Side-chain replacements in a minibinder against ADP-ribosyl-(dinitrogen reductase) hydrolase

The starting design is a helical minibinder of 69 residues that rests its second and third helices against ADP-ribosyl-(dinitrogen reductase) hydrolase. All structures and binding outcomes described here come from computation, not measurement.

Target sequence: MAQSATPNLQISPSVQQKLAGKKPPVKQDEILQCFANREGKFLLDTREDHKSDPPTRWFIAETNFGRKLKIAFIPRGAVVTIRTAYDPNDDELRIYNKHGMQTN

Starting binder sequence: QPIDFRRLSEEEAERAVAAFEREFPDLLAPRQYARRLVREGDREELARLLEYLLSPPFRRRLARAGLAQ

Predicted structure:
Amino acid sequence: MAQSATPNLQISPSVQQKLAGKKPPVKQDEILQCFANREGKFLLDTREDHKSDPPTRWFIAETNFGRKLKIAFIPRGAVVTIRTAYDPNDDELRIYNKHGMQTN
Amino acid sequence: QPIDFRRLSEEEAERAVAAFEREFPDLLAPRQYARRLVREGDREELARLLEYLLSPPFRRRLARAGLAQ
């Protein structure tokens, strides 16, 4: 199947409600755009209060309209389960630039 | 007179996108998207994009980011 460039997103009803409550709301299309536009790495969430199996990964990317979003997700083969997505703060942007955009 | 981005000729659309590229050189994803929309002839979506990039909420967000620099 030649459709590997379009990730399958799984977004539970509770996460959909959380995303709709963001300011501004985060739409599924914006998440898809961030995956398509990603230039950095997926980082692991190493915080102990975010344990999951498999581990949560995250990245920051831009939508087609220039909104920067931090996307937290769990990879599950062909499916990506979204945990949350929101506008990152300045500290999160600095962390991602330091660790997510490094070549080593 | 207000600009109707939905009625731009191909040449006018190319010039409008070039102007936005000069103003927002660091917005790589929007620039790539705008170029694709011109190439595909999607004036409706191009208009939505350009109108948003001119909007006060977007401009305020860029100004806050620039002030942090």

The interface centres on F65, a phenylalanine in a target loop. Around it sit the binder's Y33, from helix 2, and R48, L49 and Y52, from helix 3. Early in helix 2, binder P30 lies along target N64, F65 and G66, while binder A29 fits against target N37 and E62. Each mutant below is made from, and compared with, the parent sequence, meaning the best design up to that point. Replacements are always in the binder.

A29V + R48E is inferior to the starting design by the score. Valine adds branched bulk where alanine meets target N37 and E62, and glutamate puts a shorter, negative side chain where arginine lies against target F65. The mutant has no reliably modelled binding position, so its contacts cannot show which replacement is responsible.

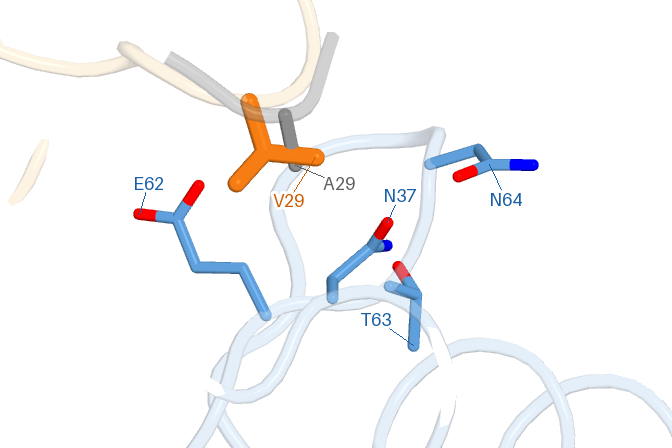
A29V beside target N37, E62, T63 and N64, with the old side chain in gray, the new one in orange and target residues in blue. These views use one predicted model apiece and draw its polar contacts as dashes; only those that persist from model to model count as bonds in the text.

With R36L + L49S, predicted affinity decreases sharply. Binder R36 has no consistent contact with the target, whereas L49 presses against target F65. Trading that leucine for a small polar serine plausibly removes hydrophobic cover from the ring, although the two replacements are not separated and the mutant's placement is uncertain.

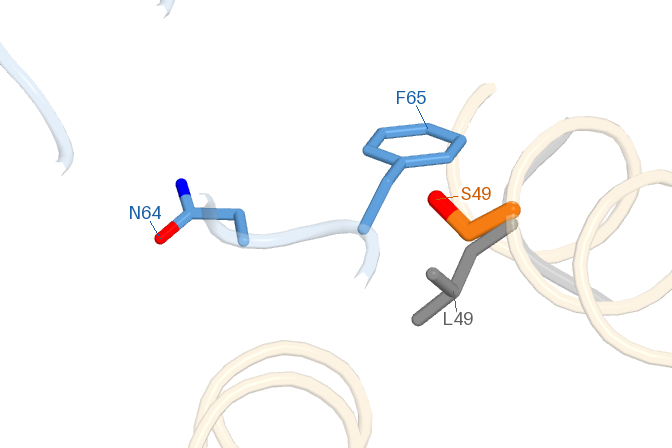
L49S near target N64 and F65, with the mutant overlaid on the parent's pose.

Predicted affinity decreases for A29G + R61K. Glycine removes the methyl group facing target N37 and E62 and generally makes a helix less stable. Lysine, in helix 4, keeps a positive charge at a position close to target R67, so any repulsion there probably remains. No dependable complex emerges to test either idea.

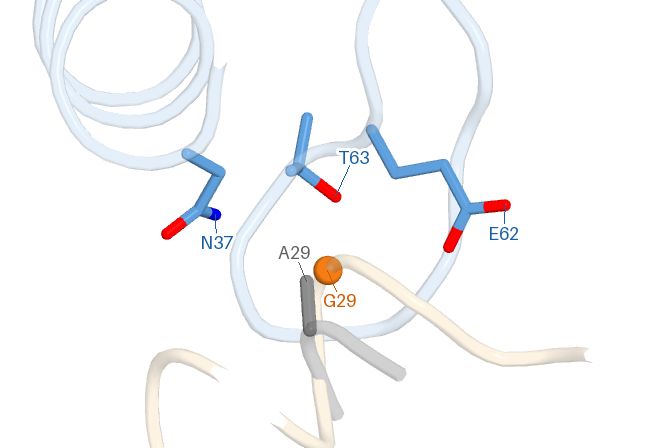
A29G with target N37, E62 and T63.

The mutant Y33L + R48F is far inferior by the score. In the parent sequence, Y33 covers target N64 and F65, and R48 flanks the same phenylalanine. Leucine lacks tyrosine's broad face, and a rigid ring at position 48 may fit less easily than a flexible arginine. Both readings are tentative, since the mutant cannot be placed with confidence.

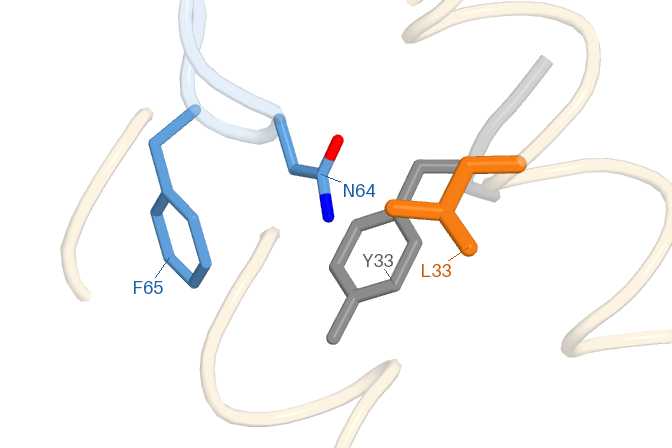
Y33L near target N64 and F65, with the mutant superimposed on the parent's pose.

With L28R + Y52H, predicted affinity increases sharply. Binder L28, in helix 2, only grazes target E39 and E62, offering a hydrophobic side chain to an acidic patch. Arginine lies against target E39 and forms a salt bridge with it. In helix 3, histidine keeps the contact that tyrosine makes with target F65 and adds a hydrogen bond to that residue's backbone. Either polar interaction could account for the gain, and both replacements enter the parent sequence.

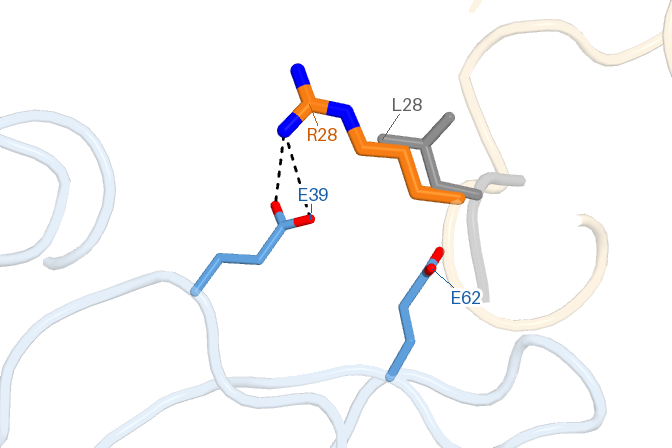
L28R beside target E39 and E62.

A29R is far inferior to this new parent by the score. Alanine sits against target N37 and E62, with its backbone hydrogen-bonded to the latter. Arginine gains a hydrogen bond to the backbone of target N37 and a salt bridge with target E39, and binder P30 gains contact with target F65. However, the backbone bond to target E62 disappears, and binder R28 no longer lies against target E39. The close approach that alanine allows seems to matter more than the added contacts.

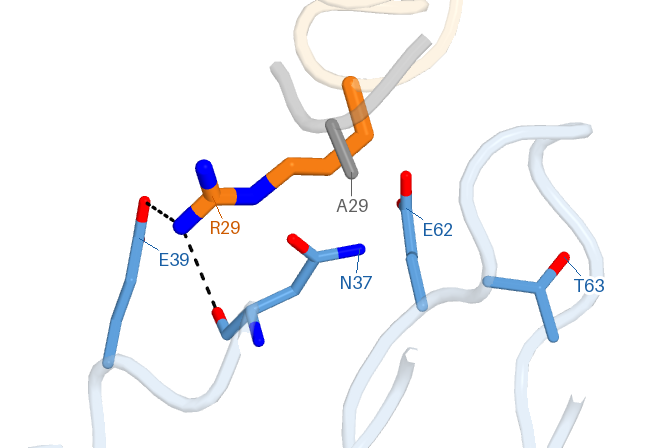
A29R among target N37, E39, E62 and T63.

L27Y leaves predicted affinity essentially unchanged. Leucine, in the loop before helix 2, hardly reaches target E62, while tyrosine spreads over target E62, G66 and K68. Backbone hydrogen bonds also appear from binder D26 to target K68 and from binder R28 to target E62, though R28 loses its packing against target E39. The contacts do not explain why a broader interface brings no benefit, and the parent keeps L27.

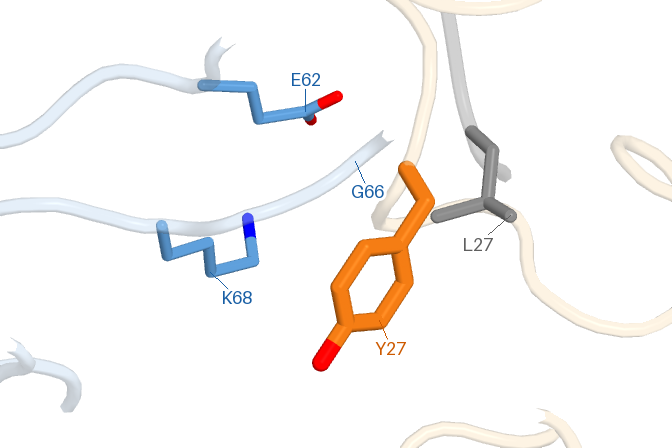
L27Y with target E62, G66 and K68.

Q32R is superior by the score. The glutamine, in helix 2, makes no lasting contact with the target, but the longer, positively charged arginine forms a salt bridge with target E39. Position 32 lies about one helical turn from binder R28, so both arginines can face the same acidic residue. This single replacement suggests that more positive charge helps when it comes from a previously unused position. R32 joins the parent sequence.

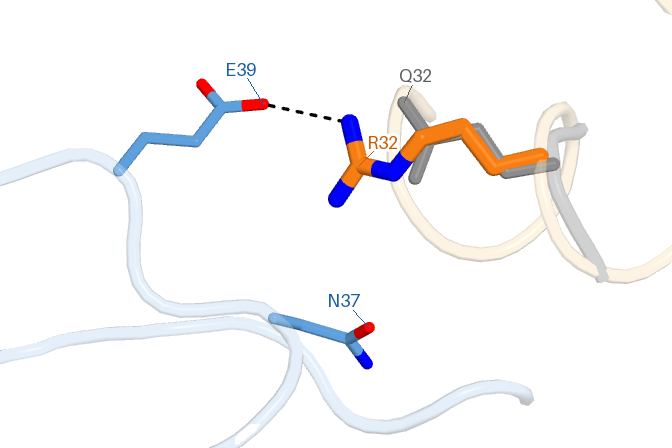
Q32R near target N37 and E39.

Predicted affinity decreases with L49F. Both leucine and phenylalanine rest against target F65 from helix 3, so the contacts alone do not account for the difference. The larger, flatter ring may simply fit this space less well, and leucine stays.

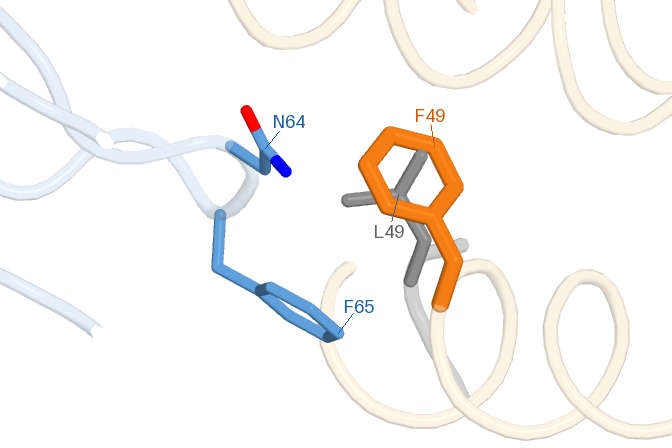
L49F beside target N64 and F65.

A29R, now made in the parent that carries R32, causes a large decrease in predicted affinity. As before, arginine hydrogen-bonds to the backbone of target N37 and pairs with target E39, while alanine's backbone bond to target E62 is lost. The comparison with Q32R is useful: the same kind of salt bridge to the same partner accompanies opposite outcomes, probably because position 29 has an existing fit to lose.

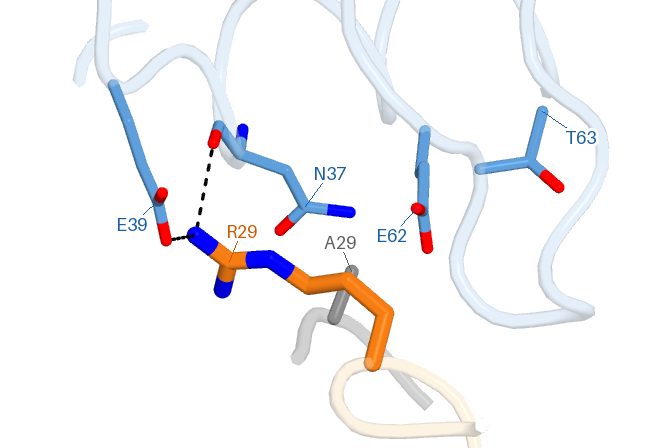
A29R with target N37, E39, E62 and T63.

L27I + R28N is far inferior by the score. Isoleucine gives up the faint contact that leucine has with target E62. Asparagine, short and neutral, only brushes target E39 and E62, losing arginine's salt bridge to the former and backbone hydrogen bond to the latter. Position 28 loses more and is the likelier cause, though the pair does not isolate it.

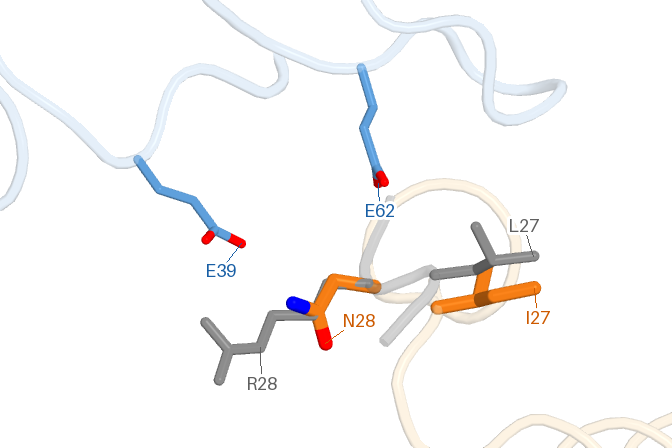
L27I + R28N beside target E39 and E62.

For R48I + L49F, predicted affinity decreases steeply. Phenylalanine at position 49 still meets target F65, but isoleucine at 48 scarcely reaches the ring that arginine lies against. Because L49F alone costs less in the same parent, R48I appears to add to the damage. Arginine's long side chain can supply packing surface as well as charge, which may be its role here.

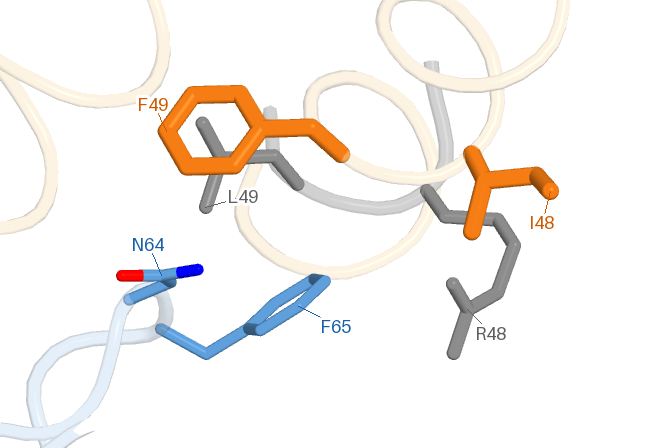
R48I + L49F with target N64 and F65.

By the score, P30L is far inferior to the parent sequence. The compact proline lies against target N64 and G66, where the target chain turns. Leucine projects farther and may crowd that turn, but the modelling gives no trustworthy pose in which to check.

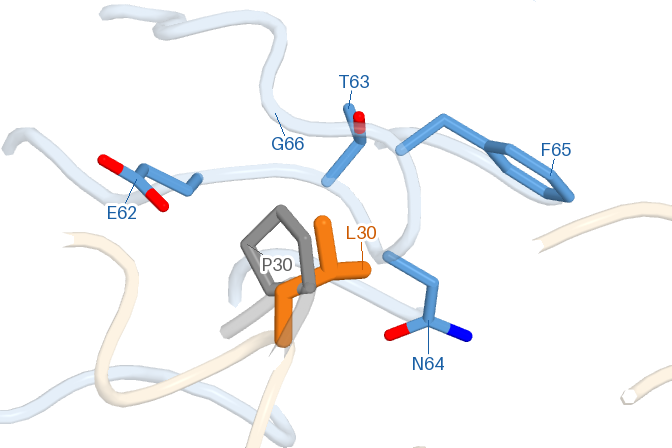
P30L beside the target segment from E62 to G66.

R28S + R36Y brings a large decrease in predicted affinity. Serine can hydrogen-bond to target E39, but arginine's salt bridge to that residue and its backbone bond to target E62 are gone. At position 36, a marginal contact with target N64 gives way to none that persists. Together with the asparagine mutant, this suggests that polarity alone cannot stand in for reach and positive charge at position 28.

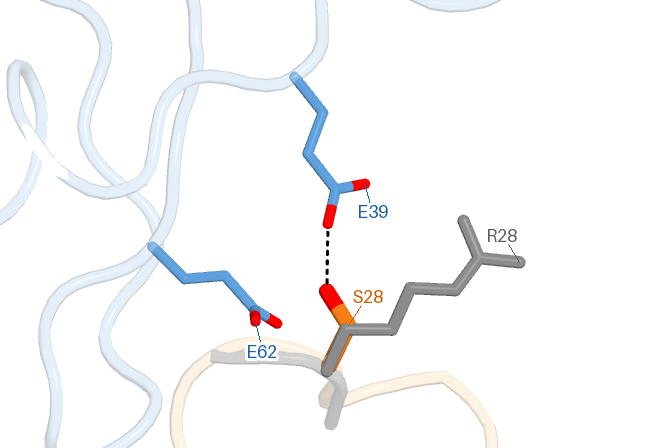
R28S near target E39 and E62.

P30T + L53H brings an increase in predicted affinity. Proline offers target N64 and G66 only packing, and it has no backbone NH to donate. Threonine is also compact but has both an NH and a hydroxyl. It hydrogen-bonds to target E62 through backbone and side chain, bonds to the backbone of target T63, N64 and G66, and rests against target N64 and F65. In helix 3, histidine replaces a glancing contact with target F65 by a hydrogen bond to its backbone. Binder L27 also settles against target E62. The threonine network is the more extensive change, but the credit cannot be divided, and both replacements pass into the parent sequence.

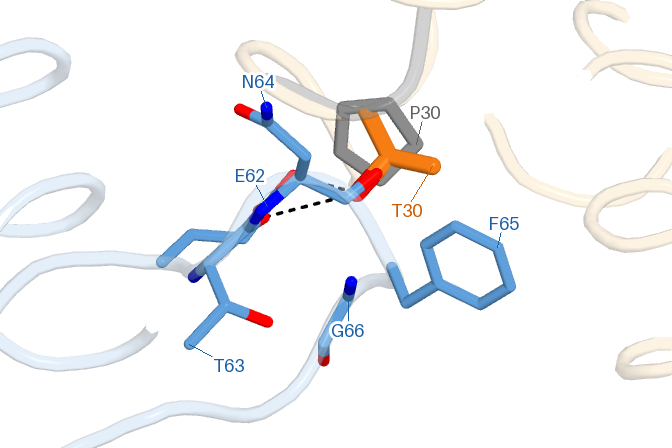
P30T with target E62, T63, N64, F65 and G66.

Y33M + L49K is far inferior by the score. Methionine removes the aromatic ring that covers target N64 and F65, and lysine brings a charge into the hydrophobic contact with target F65. The mutant's binding position is unresolved, but the result agrees with earlier losses involving these positions.

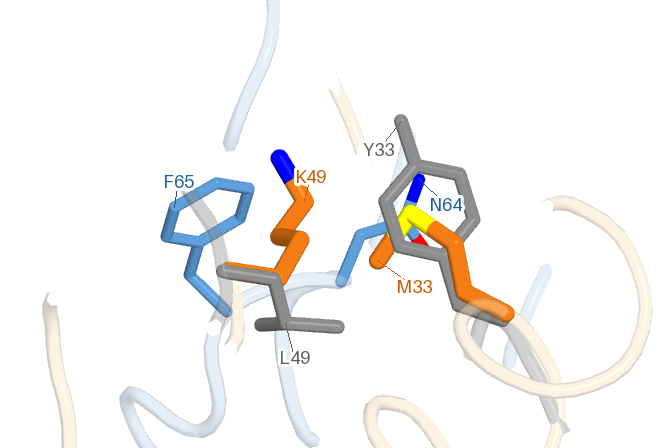
Y33M + L49K near target N64 and F65, with the mutant overlaid on the parent's pose.

With T30Y, predicted affinity decreases greatly. Tyrosine also carries a hydroxyl, but at the far end of a large ring, where it is unlikely to reproduce threonine's hydrogen bonds along target E62 to G66. No reliable complex is predicted. As with leucine, excess size is a reasonable explanation.

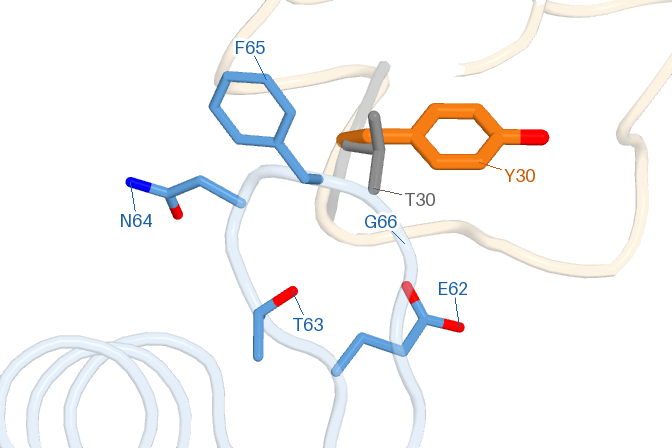
T30Y beside the target segment from E62 to G66.

The best design overall carries L28R + P30T + Q32R + Y52H + L53H. It is far superior to the starting design by the score, and its interface is predicted with confidence.

Final binder sequence: QPIDFRRLSEEEAERAVAAFEREFPDLRATRRYARRLVREGDREELARLLEHHLSPPFRRRLARAGLAQ

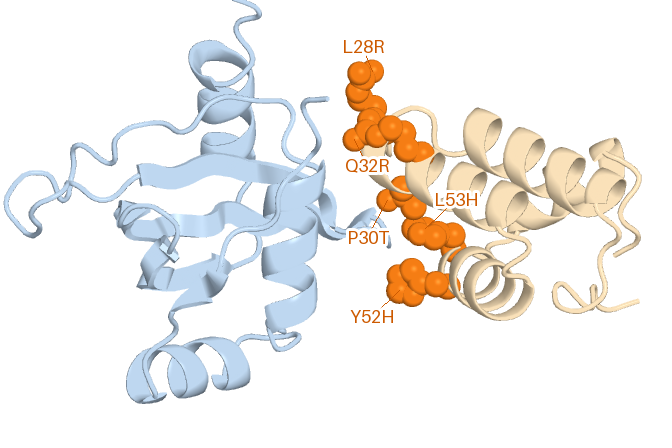
The whole final complex, with the target in pale blue, the binder in pale orange and side chains that differ from the start as orange spheres.

Against this target, the predictions favor a binder that encloses the ring of target F65 and hydrogen-bonds to the backbone around it. Binder Y33, E45, R48, L49 and H52 form the enclosure, with an aromatic ring at 33, a long side chain at 48 and leucine at 49 preferred among those tried. Compact, polar T30 engages target E62 and the adjoining turn. H53 bonds to the backbone of target F65, while H52 retains only its packing in the final model. Toward target E39, the predictions favor long, positive side chains at binder positions 28 and 32, with alanine at 29 keeping the backbone close to target E62.

They disfavor bulky residues at binder positions 29 and 30 and phenylalanine at 49. On the less direct evidence of paired replacements, they also disfavor glycine at 29, short neutral residues at 28, loss of the ring at 33, and polar or charged residues at 49. New contacts appear most useful when they preserve the close fit already in place.